Side-chain replacements in a minibinder against a MerR family regulator

The site considered here, on a MerR family transcriptional regulator from Aquitalea, posed a problem of mixed chemistry. Aromatic and aliphatic side chains lay among charged helical residues and loops with accessible backbone groups. A partner for such a surface had to cover nonpolar atoms while compensating any polar groups that it deprived of water.

The target sequence, possibly a single domain of the protein, was: MRIGELADQMGMTRDAIRFYERIGLIKPERGPEGSHGYRRYDGSAVRRLGLIRKAKALGFSLGEIQELLDAWANHSFRPEQKRAVIADKIGVIERKILELQELSSELKLALAGIRDECQ

The starting minibinder, of 94 residues, was: QNILDLAKEIADEGVAKYAGGSEALRKSAQAFKRKVDSFRAKGKRLKKKLKNTPESEIAERARVERQIKEVENSAYDSTGEFLQEIGDIEKAEN

Structure prediction before any mutation:
């Protein structure tokens, strides 16, 4: 698909997609030459952008996402190095889960306190 | 390819491109440029601090290197956010 279709499908702007490509987070597909210089993207780009969006929502920076994707694609990383990167990111996620649970508990107490204080 | 230099390039281009645009477009581009200028100033200060930190100060050097990485990550995120925001404003105005 061309960049415009990818942008529409992902809810992103073309310039944001070009930026992700320039910093190495996605790559255009290896297509035939002679498409008048237009870049084409396949399901791999869709999957990578989906992963990037999910990881950002979980609190990862783009630099951290790049490190994670590079570790997954890098065949010279030993399995222990890959496990260490993933374990670190799981820890970040677990800390965010704890923070959200604490916020939820505080809001539940605040809700209960509103009723009590109005009485 | 340094992200702080790339972010400056994108910020300068954004200010120039949207100088004749709506107030929302101009404000978005100018706000991003201010962030990038701040990131670049902090990055320069931290790189100078690292250069001036003796190699024997292993913990302090690691701390400064982490701060540089944090500035670079902020520049990555802010650039992506700007490029999404400015495009959304253009769509909404067209």
């Amino acid at each position: 698909m061309r960049i415009g279709e990818l942008a529409d499908q992902m809810g992103m702007t073309r310039d944001a997609i070009r930026f992700y490509e320039r910093i190495g987070l996605i790559k255009p597909e290896r297509g035939p030459e002679g498409s008048h210089g237009y870049r084409r993207y396949d399901g791999s780009a869709v999957r990578r952008l989906g992963l990037i969006r999910k990881a950002k929502a979980l609190g990862f920076s783009l630099g951290e996402i790049q490190e994670l994707l590079d570790a997954w694609a890098n065949h010279s990383f030993r399995p222990e190095q890959k496990r260490a990167v993933i374990a670190d990111k799981i820890g970040v996620i677990e800390r965010k889960i704890l923070e959200l649970q604490e916020l939820s508990s505080e809001l539940k107490l605040a809700l209960a306190g509103i009723r009590d204080e109005c009485q | 390819q340094n992200i702080l230099d790339l972010a400056k390039e994108i910020a300068d281009e954004g200010v120039a491109k949207y100088a004749g645009g709506s107030e929302a477009l101009r404000k978005s581009a100018q706000a991003f440029k201010r962030k990038v200028d701040s990131f670049r100033a902090k990055g320069k200060r931290l790189k100078k601090k690292l250069k001036n930190t003796p190699e024997s100060e292993i913990a302090e050097r690691a701390r400064v290197e982490r701060q540089i990485k944090e500035v670079e990550n902020s520049a990555y995120d802010s650039t992506g956010e700007f490029l999404q925001e400015i495009g959304d404003i253009e769509k909404a105005e067209n």

All structures were computed, and every verdict on binding was a prediction drawn from a modelled interface, not a measurement.

The binder initially engaged the target through its first and third helices. Binder I3, L6, I10, T79 and L83 gathered around target F19, while binder E9 and K69 formed salt bridges with target R22 and E67, respectively. Binder D77 and Q84 donated or accepted hydrogen bonds along the target backbone. Each candidate was made from, and compared with, the best design so far, termed the incumbent.

(1) The replacements I3F/I10A/K91N impaired predicted binding. In the incumbent, I3 and I10 of the first helix had rested against target F19, while K91 of the third had only grazed target D8. The candidate could not be placed reliably on the target. Disturbed packing around the phenylalanine was a plausible cause, although no single replacement could be blamed.

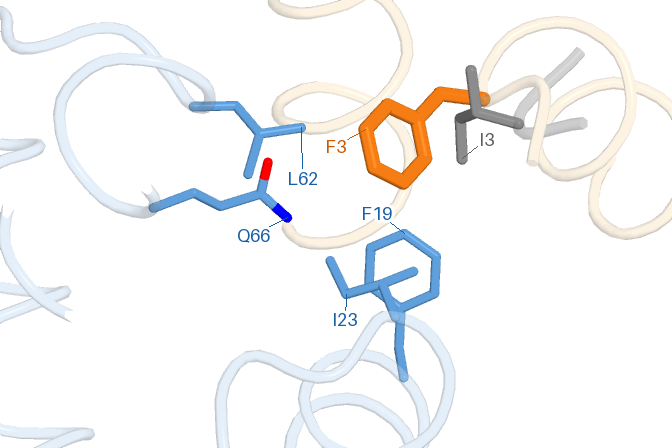
Replacement I3F near target F19, I23, L62 and Q66, with the old side chain in gray, the new in orange and target residues in blue. Only one of the repeated predictions is pictured each time, with dashes for its possible hydrogen bonds; the description keeps to bonds found in a majority of the models.

(2) Upon I3N, the complex was predicted to form more readily. The isoleucine had lain against target F19, whereas the polar asparagine made no persistent contact, and binder Y76 now reached that ring. The contacts did not clearly explain why this exchange helped. The candidate became the incumbent.

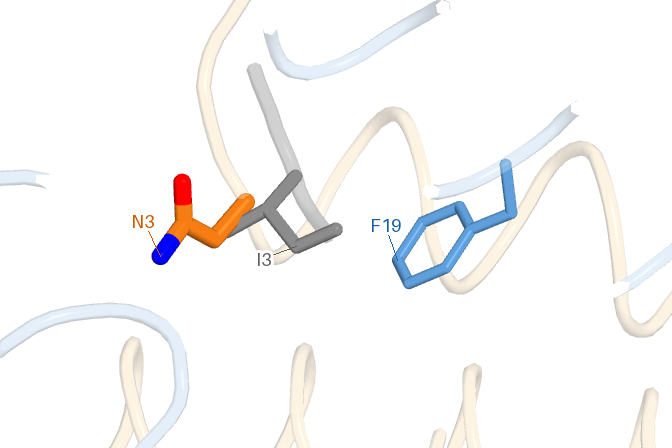
Replacement I3N beside target F19.

(3) The next replacement, D88L, hurt predicted binding severely. The third-helix aspartate had only brushed target T13, yet with leucine no dependable arrangement of the complex emerged. So marginal a contact did not account for the loss, though the position may have favored a charged, hydrated side chain.

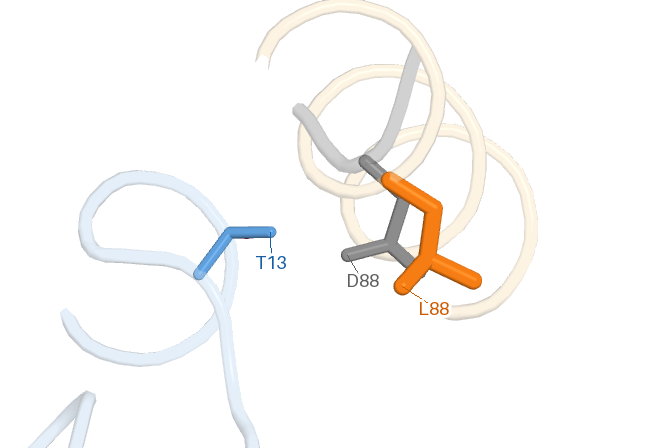
Replacement D88L, laid onto the earlier design's pose, beside target T13.

(4) For Q84A, the prediction was far worse binding. The glutamine had extended from the third helix to lie against target M12 and hydrogen-bond to the backbone of target T13. The alanine candidate had no well-defined binding mode, suggesting that a methyl group could not substitute for this attachment to the loop.

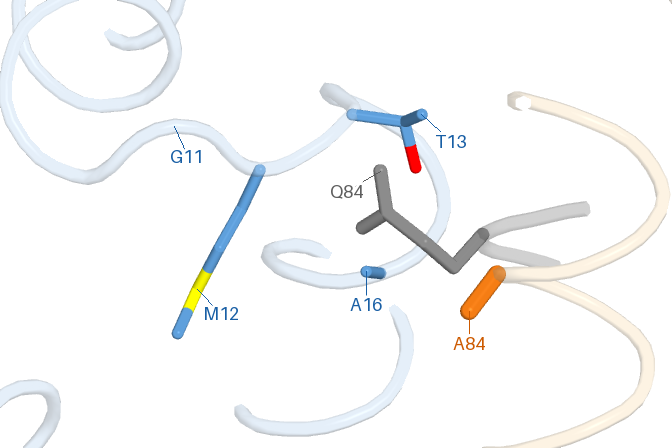
Replacement Q84A with target G11, M12, T13 and A16.

(5) The computed effect of Q84N was strongly unfavorable for binding. No trustworthy placement was obtained to compare with the glutamine's contacts at target M12 and T13. Because asparagine retained the amide but was one methylene shorter, reach appeared to matter as well as hydrogen-bonding capacity.

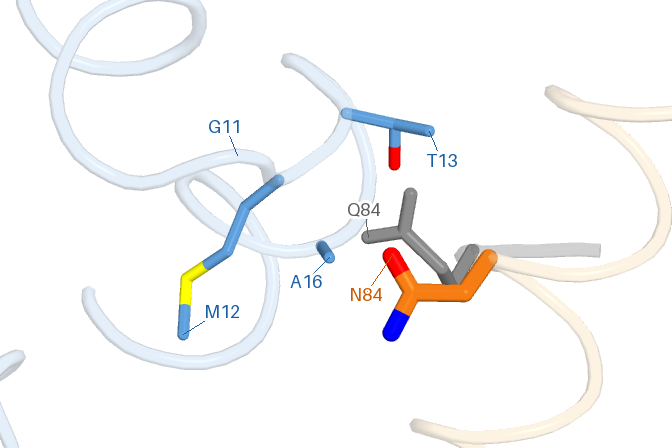
Replacement Q84N with target G11, M12, T13 and A16.

(6) When L6R was introduced, the outcome was a steep decline in predicted binding. The first-helix leucine had packed against target F19 and R22, and the new complex was too uncertain to interpret. Arginine presumably sacrificed nonpolar packing while bringing a positive charge close to that of target R22.

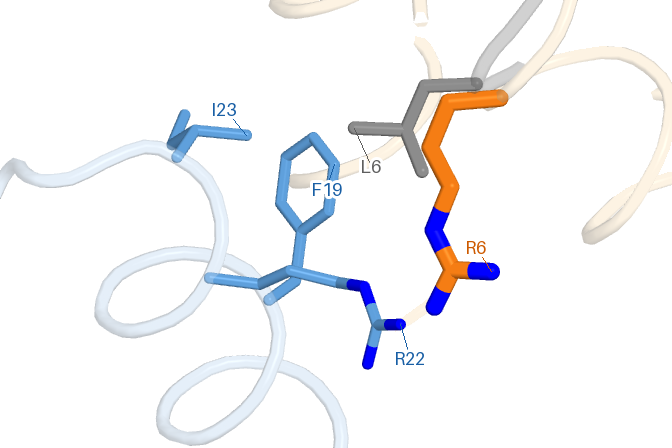
Replacement L6R with target F19, R22 and I23.

(7) The pair Y76M/D88E improved predicted binding. On the third helix, the tyrosine had covered target F19 and I23, whereas methionine settled against target L62. Binder E88, like the aspartate, merely skimmed target T13, and a hydrogen bond from binder Q1 to target R22 was lost. The flexible methionine may have fitted the nonpolar patch better, but its contribution was not isolated. Both replacements were carried forward.

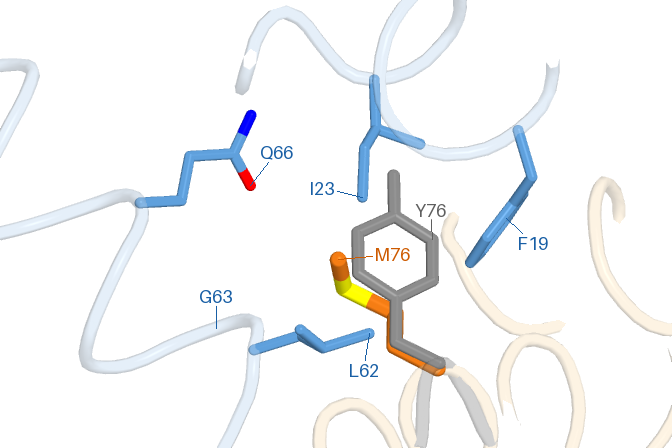
Replacement Y76M with target F19, I23, L62, G63 and Q66.

(8) With G80A, the modelled complex formed more readily. The third-helix glycine had scarcely reached target F19, while alanine packed against it. The added methyl group probably filled a small gap, and alanine's greater helical propensity may also have helped. This candidate became the incumbent.

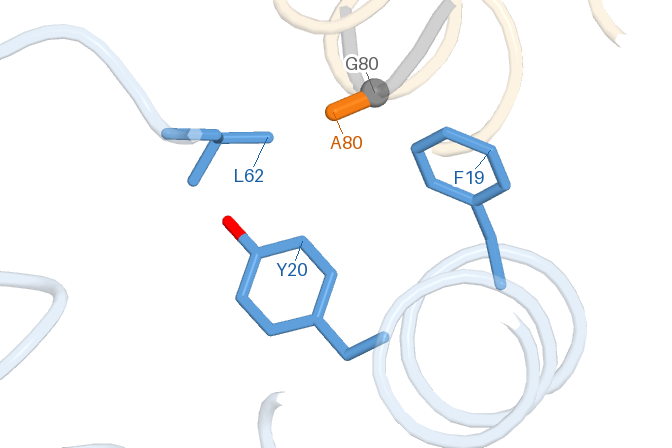
Replacement G80A with target F19, Y20 and L62.

(9) The combination A80V/G87M hurt predicted binding greatly. Binder A80 had abutted target F19, and binder G87 had lightly touched target T13, but the candidate found no reliable position. Either the branched valine or the long methionine could have crowded a place where the chains approached closely.

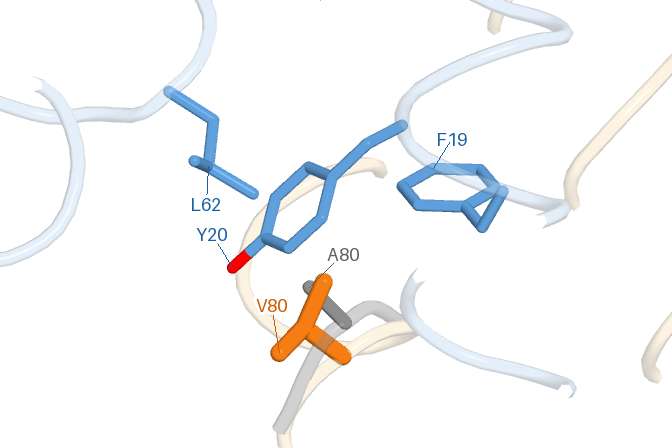
Replacement A80V with target F19, Y20 and L62.

(10) For L83Y/G87N, predicted binding was worse. Tyrosine kept the leucine's packing on target D15, A16 and F19 but lost its backbone hydrogen bond to target T13. The asparagine lay against that threonine and bonded to the backbone of target G11, and binder K17 gained a salt bridge with target D15. However, binder A80 lost its packing on target F19, and binder Q84 lost its contacts with target G11 and M12. The new interactions apparently displaced more valuable ones.

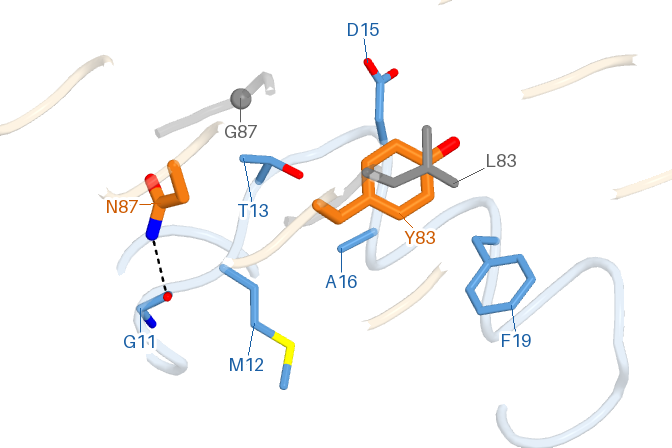
Replacements L83Y/G87N with target G11, M12, T13, D15, A16 and F19.

(11) The effect of E9M/D77M/L83M on predicted binding was highly unfavorable. In the incumbent, E9 had paired with target R22, D77 had met target S61 and the backbone of target L62, and L83 had covered target D15, A16 and F19. The candidate gave no credible bound geometry. Methionine could reproduce neither carboxylate's polar interactions, which offered a likely explanation, though the three effects were inseparable.

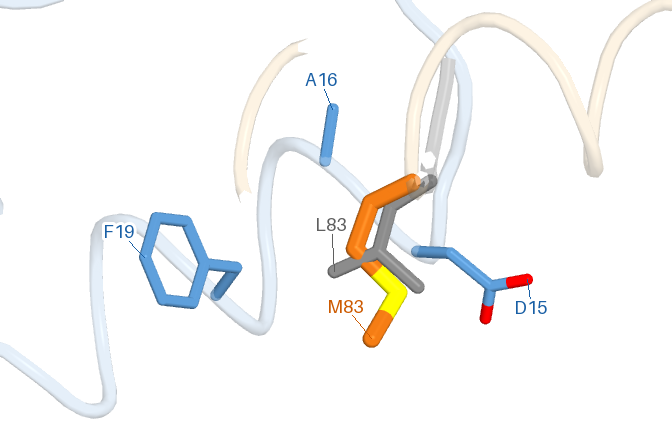
Replacement L83M with target D15, A16 and F19.

(12) Introducing L6Y/D77L led to a large decline in predicted binding. Binder L6 had adjoined target F19 and R22, and binder D77 had hydrogen-bonded to the backbone of target L62. The new contacts could not be assigned with confidence. Tyrosine may have been too bulky, or the leucine side chain may have left a backbone group without a partner.

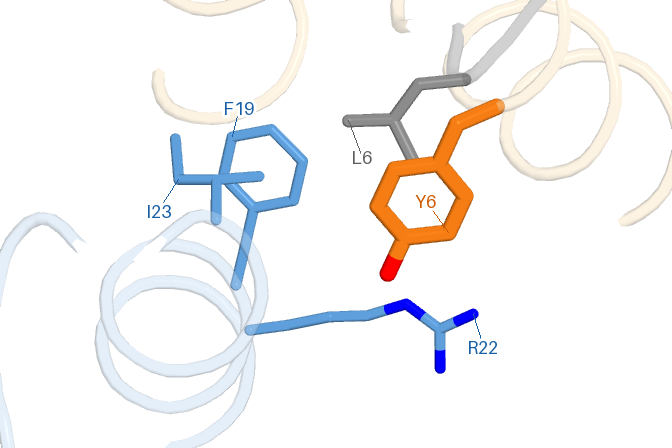
Replacement L6Y with target F19, R22 and I23.

(13) Taken alone, L83Y left predicted binding essentially unchanged. Tyrosine preserved both the packing on target D15, A16 and F19 and the backbone hydrogen bond to target T13. Binder M76 gained contact with target G63, while binder L6 lost contact with target F19. This tolerance implicated G87N, alone or together with the tyrosine, in the decline of candidate 10. The incumbent kept its leucine.

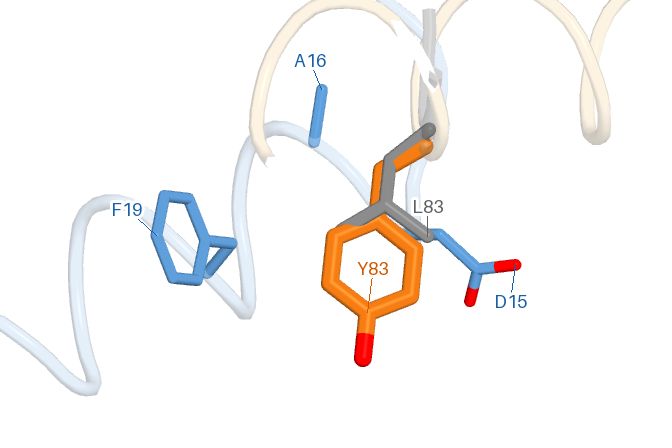
Replacement L83Y with target D15, A16 and F19.

(14) Upon M76W/D77N, the complex was expected to form less readily. The methionine, which in this incumbent rested on target I23, gave way to a tryptophan spanning target F19, K56, L62 and I65. Asparagine touched target K56 but lacked the aspartate's contact with target S61 and its bond to the backbone of target L62. A salt bridge formed between binder K91 and target D8, while that between binder K69 and target E67 disappeared. Broader packing seemingly failed to repay the lost polar interactions.

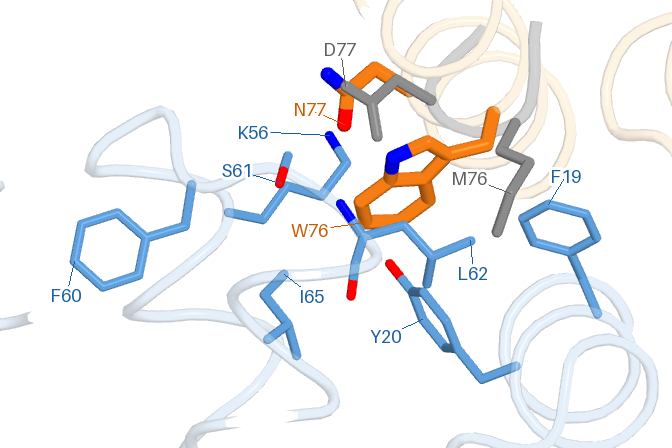
Replacements M76W/D77N with target F19, K56, S61, L62 and I65 among the residues drawn.

(15) The replacement Q84R hurt predicted binding sharply. In the incumbent, glutamine had bonded to the backbone of target G11 and T13 and lain against target M12. With arginine, the binder's placement was unresolved. Together with the alanine and asparagine results, this suggested that the loop suited a neutral amide of a particular length.

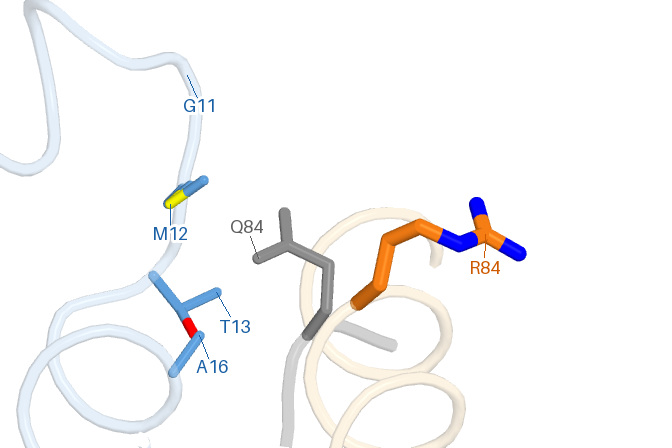
Replacement Q84R with target G11, M12, T13 and A16.

(16) For N3I/N73Y/I86S, the prediction was better binding. On the third helix, N73 had only skirted target S61, G63 and E64, whereas tyrosine lay across target G63, E64 and E67 and hydrogen-bonded to the last. The restored binder I3 again met target F19, binder M76 gained target G63, and binder position 86 made no lasting contact in either form. The tyrosine was a plausible source of the gain, particularly as asparagine had earlier outperformed isoleucine at position 3, but it was not tested alone. All three replacements entered the incumbent.

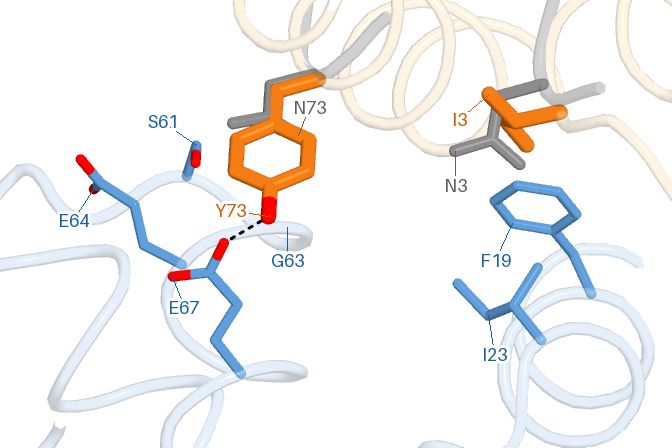
Replacements N3I/N73Y with target F19, I23, S61, G63, E64 and E67.

(17) When G87S was made, the outcome was a decline in predicted binding. Serine packed against target T13, which glycine had hardly touched, so no lost contact explained the result. Since the candidates bearing methionine or asparagine here had also fared worse, there may have been little room for a side chain beside this loop.

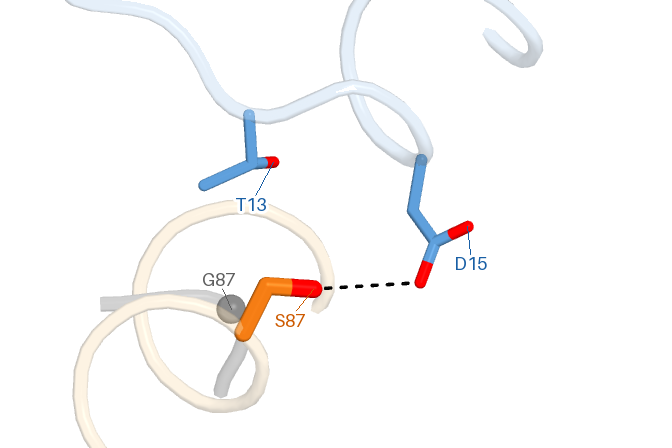
Replacement G87S with target T13 and D15.

The best design overall was candidate 16, which was predicted to bind far better than the starting design and had a confidently modelled interface. It carried N73Y/Y76M/G80A/I86S/D88E, position 3 having returned to isoleucine.

Its sequence was: QNILDLAKEIADEGVAKYAGGSEALRKSAQAFKRKVDSFRAKGKRLKKKLKNTPESEIAERARVERQIKEVEYSAMDSTAEFLQESGEIEKAEN

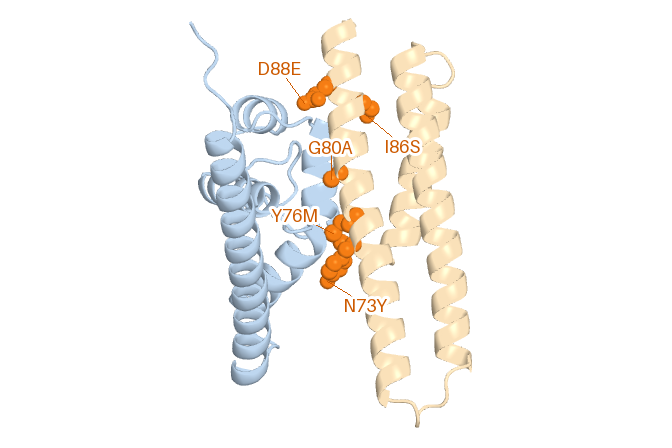
The whole final complex, with the target in pale blue, the binder in pale orange and side chains differing from the start as orange spheres.

The predictions favored a largely nonpolar enclosure for target F19, built from binder L6, I10, M76, T79, A80 and L83, with I3 contributing a contact that appeared dispensable. Alanine was preferred to glycine at position 80, and position 83 accepted leucine or tyrosine. Around this core, the favored design held the target backbone through binder Q84 and D77, laid binder Y73 over target G63, E64 and E67, and paired binder E9, K17 and K69 with target R22, D15 and E67, respectively. Glycine at binder position 87 and an acidic residue at 88 also suited the site.

The clearest changes to avoid in the binder were shortening or charging Q84, arginine at position 6, leucine at 88 and even a small side chain at 87. Replacing D77 and enlarging A80 were disfavored as well, although only combined replacements supported those conclusions. Overall, the predictions favored added packing where the existing hydrogen bonds to the target backbone were preserved.